Student: A lone histidine stands among the many acidic side chains of this site on the bacterial nucleoid-associated protein DD979_10360. What does such a surface want from an antibody Fv?

The target is: MKGGLGNMMKQAQKMQQEMQKVQEDIARMEVTGESGGGLVKVVMNGQHELRRVEIDDSLMGDDKDMLEDLVAAAVNDAAHRVDKESKERMAGVTAGLNLPGGLKMPF

The starting Fv is: VH: EVQLVQSGAEVKKPGESLKISCKGSGYDFTDYDIGWVRQMPGKGLEWMGIIVPYPSIIRYSPSFQGQVTISADKSITTAYLQWSSLKASDTAMYYCARISSRADDSDQYWGQGTLVTVSS VL: DIVMTQTPLSSPVTLGQPASISCRSSQSLQHSDGNIYLSWLQQRPGQPPRLLIYKASNRFSGVPDRFSGSGAGTDFTLKISRVEAEDVGVYYCMQFFLFLATFGGGTKVEIK

This is the structural model for those sequences.
């Protein structure tokens, strides 16, 4: 009885430490969003900060509305991929650890 | 398995409205674009437009700008093609196609088509 | 707009013999990113189109190796090395770039 409860508390503490590490890794990770067959690429980190925007020279012509739409699409593709990768990384942590019933995720 | 399942055939009269659907499954709906293609009886394929479902960014072929409305609902993984007032010349087969926006992904899949018949 | 011109309009072929379909674009489809945005589609009678070839020369998943694409610039070719009965249908070249697609007029392959 005493040993079983103590082991559950140690497992919960270890889980929280692992989750904090994963959250830090997520914040630093980078993904690339793309649009127009890769003619616009943006690099975004896990905090949803854009780090780089690359626009192919072929888009520097006379269709500004197309360029604007492609930039928006690439940024949104990156944002969606950050969310998806974040969920997958956190799901991998929680799936590898049996959560005690009812424990609230710290993130 | 990637599937695009379109709504069933429609028989309409001129002036009626219509909304047809294309439901995607077997993939993450927001990772791909949905294009719409018209094929008039005995004719070739015509591009109508495309939607990027997240967030909804829509581009129409010039021939179809103002003639149809393209939309999507990502919560039910469905794209739509809509007419506010059908014409007899809208009689055609309508296909949806899933198209990648990424350079390293060239996947393309087609729905089974929706036959729309508009007769006075 | 880019105009896609296919030849021939009809290609009657003896079973087991090769078929060759040409597609010419009004502008180069070779882009500065190194990609060629040209696809080939097959539409069997009564069926939706399906992708055969993407980026001029790459076979899509599940496409038999008797289908091959080639070309660059403005001139592209789809070849069927040995035509089978199931290859009957209409073949389209397709250009897709920057949210716009243009199709060729189609080439009907049929068994004579």
């Amino acid at each position: 009885m005493k040993g079983g409860l103590g082991n559950m508390m140690k497992q919960a503490q270890k889980m929280q430490q692992e989750m904090q590490k994963v959250q830090e890794d997520i914040a630093r990770m980078e993904v690339t969003g793309e649009s127009g067959g890769g003619l616009v690429k943006v690099v975004m980190n896990g905090q949803h900060e854009l780090r780089r925007v690359e626009i192919d020279d072929s888009l520097m012509g006379d269709d500004k509305d197309m360029l604007e739409d492609l930039v928006a699409a690439a940024v949104n593709d990156a944002a969606h991929r950050v969310d998806k990768e974040s969920k997958e990384r956190m799901a991998g942590v929680t799936a590898g650890l049996n959560l005690p019933g009812g424990l609230k995720m710290p993130f | 398995e990637v599937q695009l399942v379109q709504s069933g055939a429609e028989v309409k009269k001129p002036g009626e409205s219509l909304k047809i659907s294309c439901k995607g499954s077997g993939y993450d709906f927001t990772d791909y674009d949905i294009g719409w293609v018209r094929q008039m009886p005995g004719k070739g394929l015509e591009w109508m437009g495309i939607i990027v479902p997240y967030p909804s960014i829509i581009r129409y072929s010039p021939s179809f700008q103002g003639q149809v409305t393209i939309s999507a609902d990502k919560s039910i993984t469905t794209a739509y093609l809509q007419w506010s007032s059908l014409k007899a010349s809208d009689t055609a087969m309508y296909y949806c196609a899933r198209i990648s926006s990424r350079a390293d992904d060239s996947d393309q899949y087609w729905g089974q088509g929706t036959l729309v018949t508009v007769s006075s | 707009d880019i105009v896609m011109t296919q030849t021939p309009l009809s290609s009657p072929v003896t079973l087991g013999q090769p078929a060759s379909i040409s597609c010419r674009s009004s502008q180069s489809l070779q882009h500065s990113d190194g990609n060629i945005y040209l696809s080939w589609l097959q539409q069997r009678p009564g069926q939706p189109p399906r992708l055969l070839i993407y980026k001029a020369s790459n076979r899509f998943s599940g496409v038999p190796d008797r289908f091959s694409g080639s070309g660059a610039g403005t001139d592209f070719t789809l070849k069927i090395s040995r035509v089978e009965a199931e290859d009957v249908g209409v073949y389209y070249c397709m250009q897709f770039f920057l949210f716009l697609a243009t199709f060729g007029g189609g080439t009907k392959v049929e068994i004579k």

Tutor: Every structure and binding effect we discuss is predicted by computation, and none is measured in a laboratory. Numbering is sequential along each chain. Antibody residues are marked heavy or light, and unmarked ones belong to the target. Each variant is compared with the parent sequence, the best design so far.

Student: Take heavy R102G + light D33Y + light F97Y. Heavy R102, in CDR-H3, forms salt bridges with E34 and D77, hydrogen-bonds to the T32 backbone and lies against R81. Light D33 grazes D56, and light F97 rests on L39.

Tutor: This is expected to be a far weaker binder, and no reliable pose emerges. Losing the arginine's network is a plausible cause, though the three swaps cannot be separated.

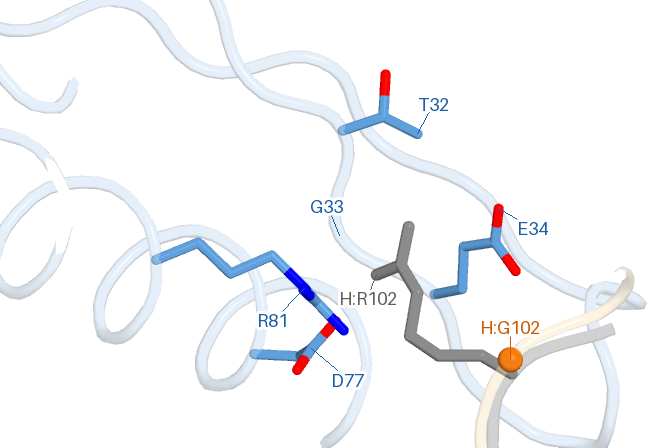
Heavy R102G near T32, G33, E34, D77 and R81, with the old side chain gray, the new one orange and target residues blue. Each close-up shows one of several predicted models, with close polar atoms joined by dashes; the text goes by what most predictions agree on, which may be fewer bonds.

Student: What about heavy P55N + light S32R + light D33S? Heavy P55, in CDR-H2, touches N76. In CDR-L1, light S32 hydrogen-bonds to D56, which light D33 skims.

Tutor: Predicted binding is about the same. The asparagine still touches N76, the arginine pairs with D57, and the serine finds no lasting partner. Heavy R59 also gains a salt bridge to D63, so extra ion pairs need not bring a net benefit.

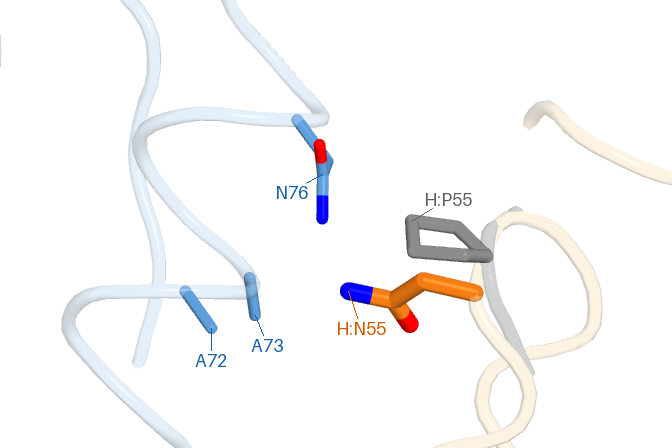
Heavy P55N beside target A72, A73 and N76.

Student: And heavy T30S + heavy R59T + heavy R102Q? Heavy T30 hydrogen-bonds to the histidine, H80. Heavy R59 lies on M66 and pairs with D69, while heavy R102 bridges E34 and D77.

Tutor: Expect a much weaker binder, with no dependable pose. Removing two arginines that face acidic residues probably costs too much electrostatic attraction.

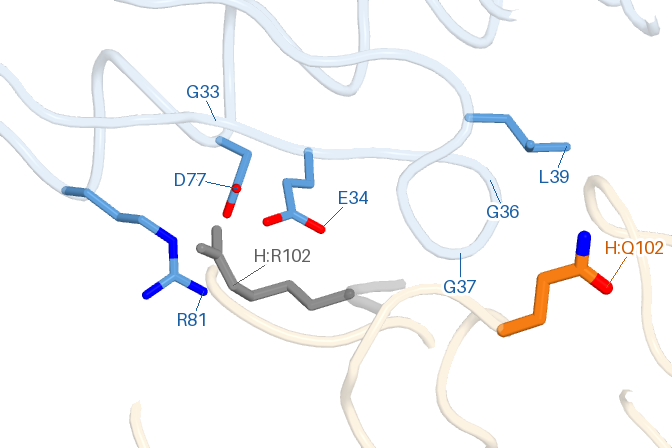
Heavy R102Q, laid onto the parent's pose, with target G33, E34, G36, G37, L39, D77 and R81.

Student: How does light F97Y do alone, where the CDR-L3 phenylalanine meets L39?

Tutor: It is expected to bind about as well as the parent sequence. Tyrosine keeps L39 and adds a hydrogen bond to S58, which may only repay the cost of taking its hydroxyl out of water.

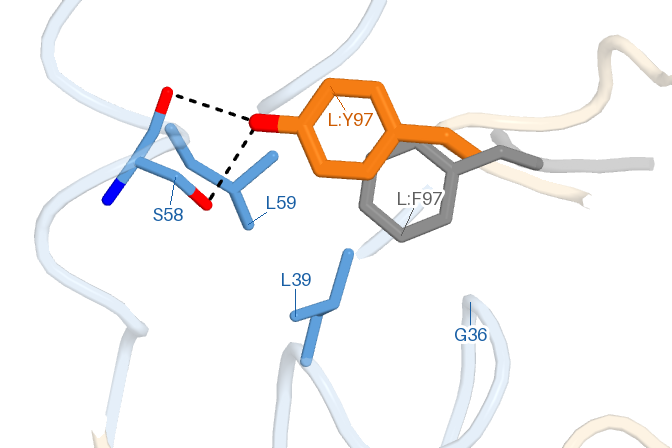
Light F97Y with target G36, L39, S58 and L59.

Student: Consider heavy P55H + heavy R102Y + light S32Q. The proline touches N76, the arginine holds E34 and D77, and the serine bonds to D56.

Tutor: A weaker binder is expected. Its placement is too uncertain to read contacts from, but tyrosine cannot supply the arginine's salt bridges, which may contribute.

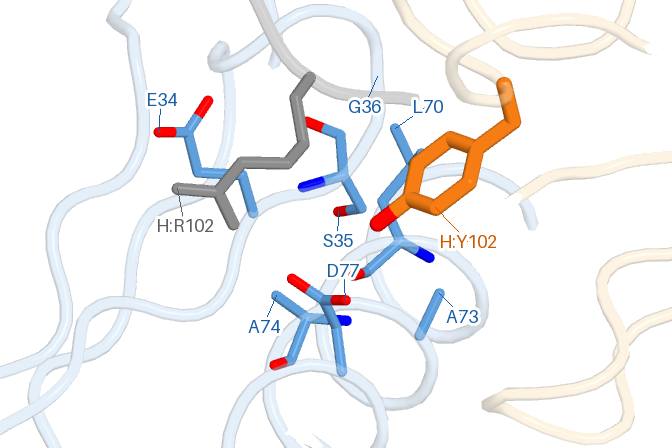
Heavy R102Y, overlaid on the parent's pose, with target E34, S35, G36, L70, A73, A74 and D77.

Student: Light Y37, in CDR-L1, only brushes the target's G37. What does light Y37F do?

Tutor: It is expected to be a stronger binder and becomes the parent sequence. The ring now settles against G37 and L39, and heavy Y54 picks up N76. Without a hydroxyl to accommodate, the ring probably fits this nonpolar patch of loop more closely.

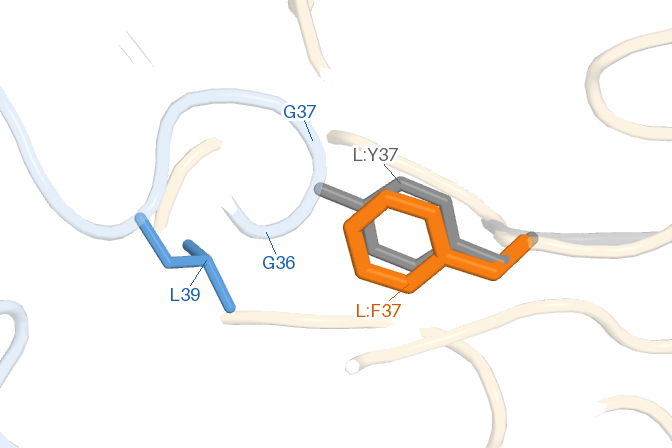
Light Y37F beside target G36, G37 and L39.

Student: Then light L98P, in CDR-L3, where leucine contacts L59 and M66?

Tutor: The prediction is a stronger binder, so the swap is carried forward. Proline keeps L59, gives up M66 and reaches G36, L39 and L70. Elsewhere, light F97 shifts from L39 to S58, and heavy D31 trades its H80 hydrogen bond for a salt bridge to R81. The compact ring may suit this hydrophobic patch, or it may steady the loop.

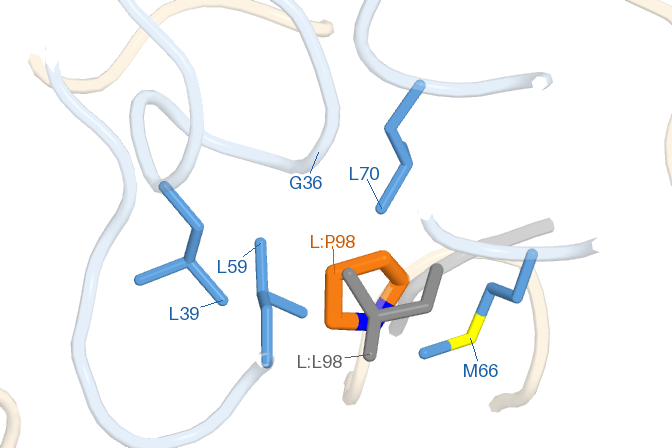
Light L98P among target G36, L39, L59, M66 and L70.

Student: What of heavy T30L + heavy P55S + light S32M? The old residues bond to H80, touch N76 and bond to D56, respectively.

Tutor: Together they are expected to make a stronger binder, and all three enter the parent sequence. Leucine lies against H80, serine hydrogen-bonds to N76, and methionine rests on D56 while keeping a backbone hydrogen bond to it. Light D33 also gains a salt bridge to K41. A better fit along the helix is plausible, but no single swap can take the credit.

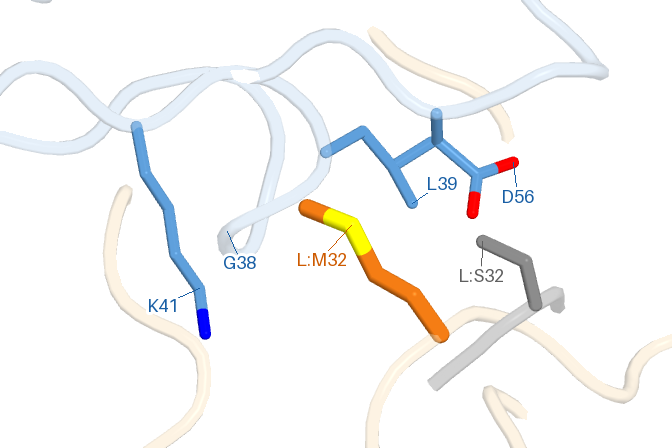
Light S32M near target G38, L39, K41 and D56.

Student: Suppose heavy R102T comes alone, replacing the arginine that reaches T32, E34, D77 and R81.

Tutor: That is expected to be a weaker binder. Threonine retains only a contact with E34. It is probably too short to span the gap between the target's strand and helix.

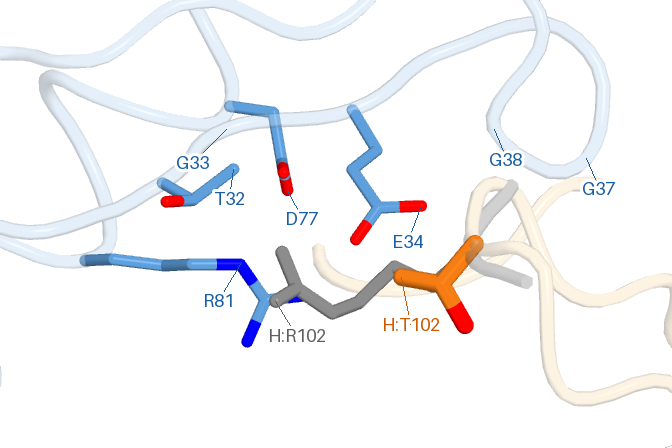
Heavy R102T with target T32, G33, E34, G37, G38, D77 and R81.

Student: How about heavy S101R + light H31N + light M32S? Heavy S101 bonds backbone to backbone with G37 and G38. Light H31 touches L39 and bonds to D56, where light M32 also sits.

Tutor: This variant is expected to be a stronger binder and takes over as the parent sequence. Heavy R101 keeps the backbone bonds and adds a salt bridge to D77. Light N31 holds L39 and D56, and the restored light S32 regains its side-chain bond to D56. Another positive charge beside D77 is an appealing explanation, although the light swaps may share in the gain.

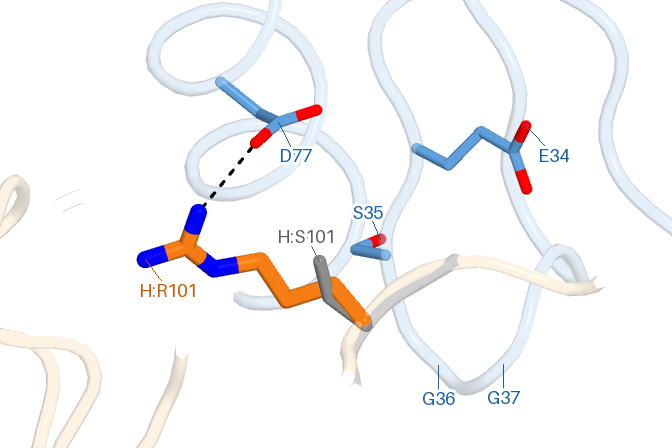
Heavy S101R beside target E34, S35, G36, G37 and D77.

Student: Heavy L30, in CDR-H1, leans on H80. What happens with heavy L30S?

Tutor: Little change in binding is expected, and the leucine stays. Serine also touches H80, which suggests that this position does not need a large hydrophobic group.

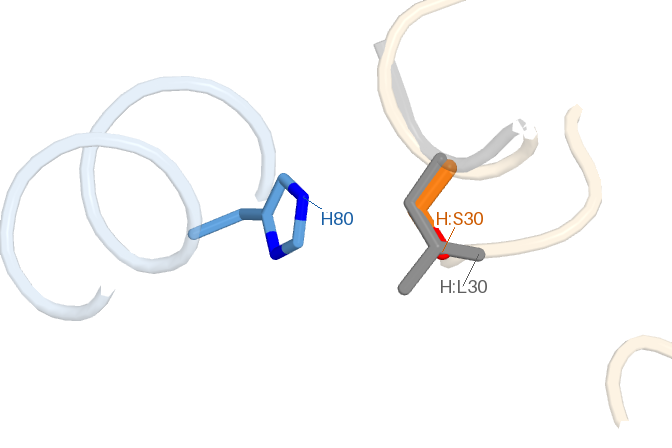
Heavy L30S next to target H80.

Student: Now take heavy R59N + heavy R101P + light S32E. Heavy R59 pairs with D63 and D69, heavy R101 pairs with D77, and light S32 bonds to D56.

Tutor: A far weaker binder is the expectation. Those salt bridges vanish, although the backbone contacts with G37 and G38 persist. The glutamate also brings negative charge close to D56 and D57. Each swap makes the antibody more negative against an acidic surface, which likely explains the drop.

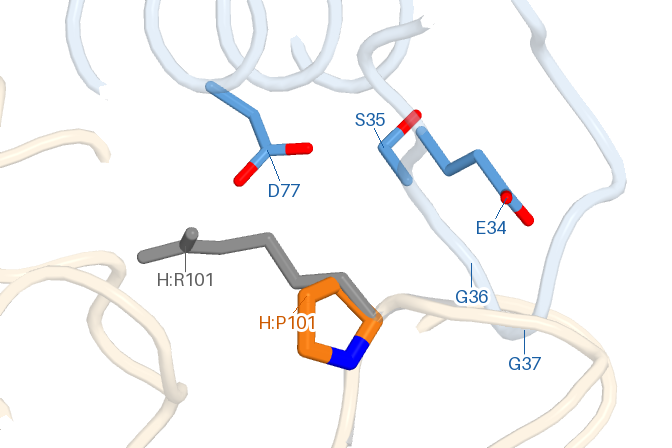
Heavy R101P with target E34, S35, G36, G37 and D77.

Student: And heavy R102H, at the arginine that links E34 and D77 alongside R81?

Tutor: Predicted binding holds roughly level, and the parent sequence keeps arginine. Histidine touches G33 and hydrogen-bonds to E34, D77 and R81. A polar network can apparently stand in for the salt bridges, perhaps helped by less repulsion from R81. Threonine makes none of these bonds.

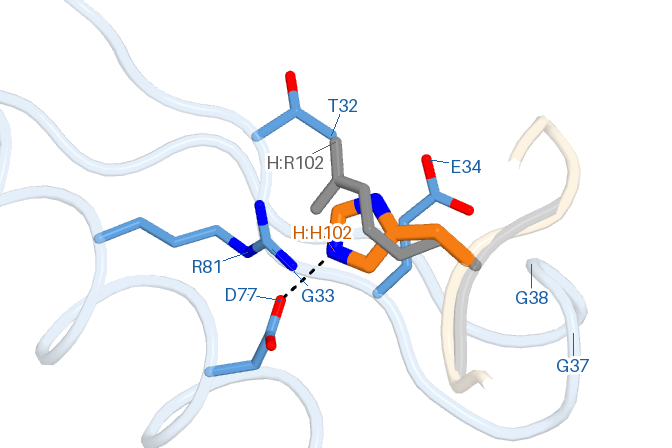
Heavy R102H among target T32, G33, E34, G37, G38, D77 and R81.

Student: What about heavy S55R + heavy R59Q + light F37L? The serine bonds to N76, the arginine pairs with D63 and D69, and the phenylalanine covers G37 and L39.

Tutor: It is expected to be a much weaker binder. Heavy R55 hardly reaches N76, heavy Q59 offers just a hydrogen bond to D69, and light L37 has no stable contact. All three sites loosen, so the loss may be shared.

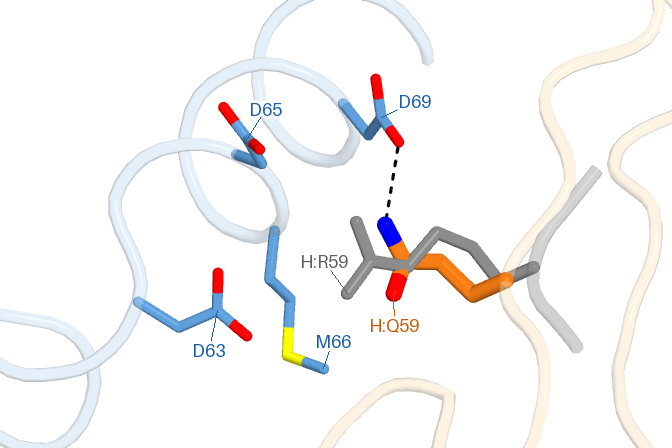
Heavy R59Q near target D63, D65, M66 and D69.

Student: Heavy A103 bonds to E34 through its backbone. Does heavy A103M matter?

Tutor: It is expected to be neither stronger nor weaker as a binder, so alanine remains. Methionine preserves that bond and adds contact with G37 and G38. The backbone may be what counts here.

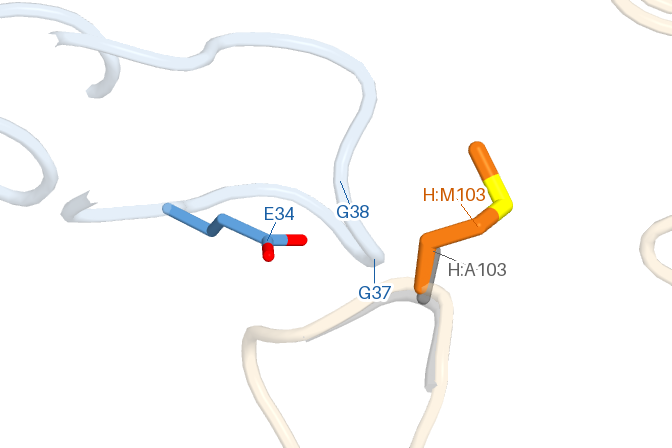
Heavy A103M beside target E34, G37 and G38.

Student: Heavy D28, in CDR-H1, hydrogen-bonds to H80 and forms a salt bridge with K84. How does heavy D28L fare?

Tutor: This single swap is expected to give a far weaker binder. Leucine touches K84 but makes neither polar interaction, and heavy D31 loses its bridge to R81. This stretch of helix carries basic residues, so it probably needs an acidic partner.

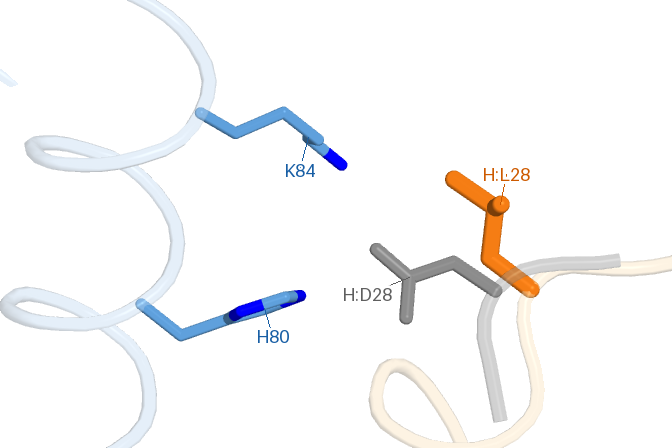
Heavy D28L with target H80 and K84.

Student: Consider heavy D31Q + heavy R59I + heavy R102D. The aspartate pairs with R81 and K84 while sitting near D77. Heavy R59 engages D63 and D69, and heavy R102 engages E34 and D77.

Tutor: Expect a much weaker binder, for which no trustworthy pose is found. Three charged partners go at once, and the new aspartate would presumably be repelled by E34 and D77.

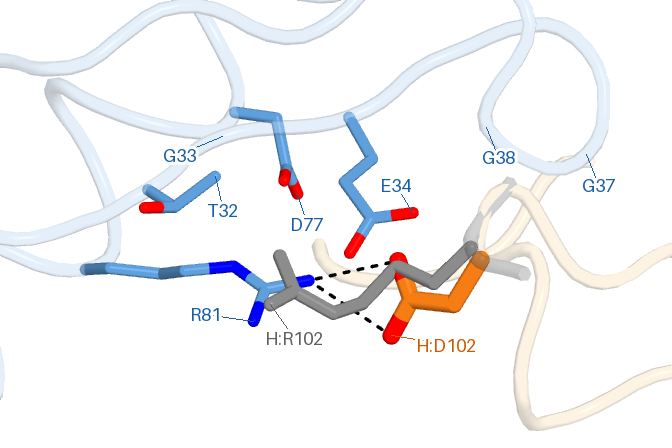
Heavy R102D with target T32, G33, E34, G37, G38, D77 and R81.

Student: And heavy L30H + heavy R59Y + heavy A103H? The leucine meets H80, the arginine spans D63, M66 and D69, and the alanine's backbone bonds to E34.

Tutor: This is expected to be a weaker binder. Heavy H30 still meets H80, and heavy H103 adds a hydrogen bond to E34. Tyrosine keeps M66 and bonds to D63, but both salt bridges are gone. Their loss may outweigh the additions, though heavy D28 also packs less closely and light N31 loses its bond to D56.

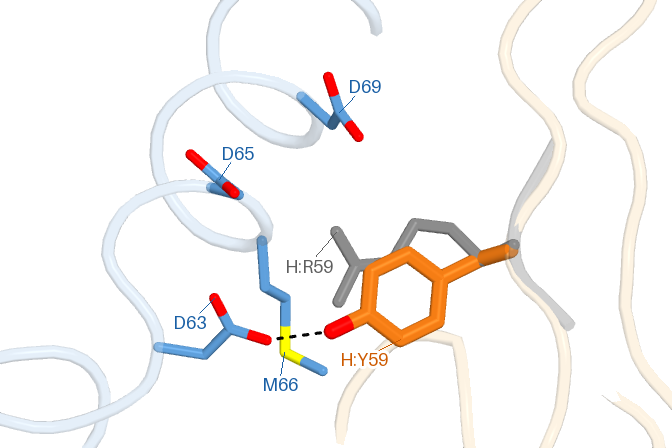
Heavy R59Y beside target D63, D65, M66 and D69.

Student: Which design comes out best overall?

Tutor: It carries heavy T30L + P55S + S101R and light H31N + Y37F + L98P. It is expected to be a far stronger binder than the start, and its interface is predicted with confidence.

Its sequence is: VH: EVQLVQSGAEVKKPGESLKISCKGSGYDFLDYDIGWVRQMPGKGLEWMGIIVPYSSIIRYSPSFQGQVTISADKSITTAYLQWSSLKASDTAMYYCARISRRADDSDQYWGQGTLVTVSS VL: DIVMTQTPLSSPVTLGQPASISCRSSQSLQNSDGNIFLSWLQQRPGQPPRLLIYKASNRFSGVPDRFSGSGAGTDFTLKISRVEAEDVGVYYCMQFFPFLATFGGGTKVEIK

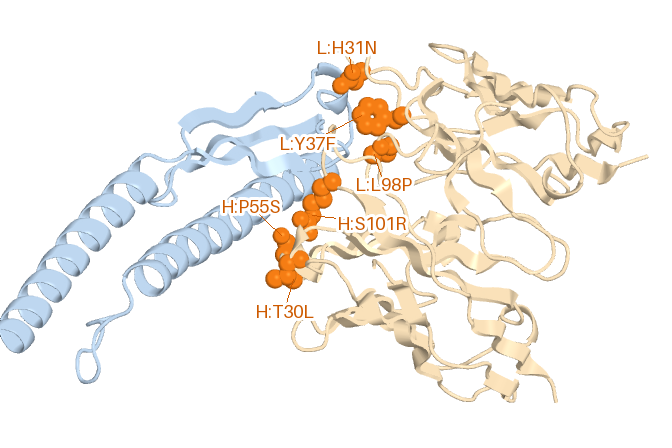
The whole final complex, with the target pale blue, the binder pale orange and side chains that differ from the start as orange spheres.

Student: So what does this target want from a binder?

Tutor: The predictions favor matching charge patch by patch. The basic stretch around H80, R81 and K84 suits aspartate at heavy 28 and probably heavy 31. The acidic residues suit arginine at heavy 59 and 101, though those positions change only alongside others. Heavy 102 needs a side chain that bonds to both E34 and D77, as arginine and histidine do.

Around the glycine-rich loop and L39, the predictions favor phenylalanine at light 37 and proline at light 98. The proline is not among the final model's steady contacts, so its role may be loop shape. Small polar residues fit at heavy 55, facing N76, and at light 31 and 32, facing D56. Heavy 30, heavy 103 and light 97 tolerate some variation.

The changes to avoid are a hydrophobic replacement for heavy D28, a short side chain at heavy 102, loss of heavy R59, and new negative charge facing D56, E34 or D77.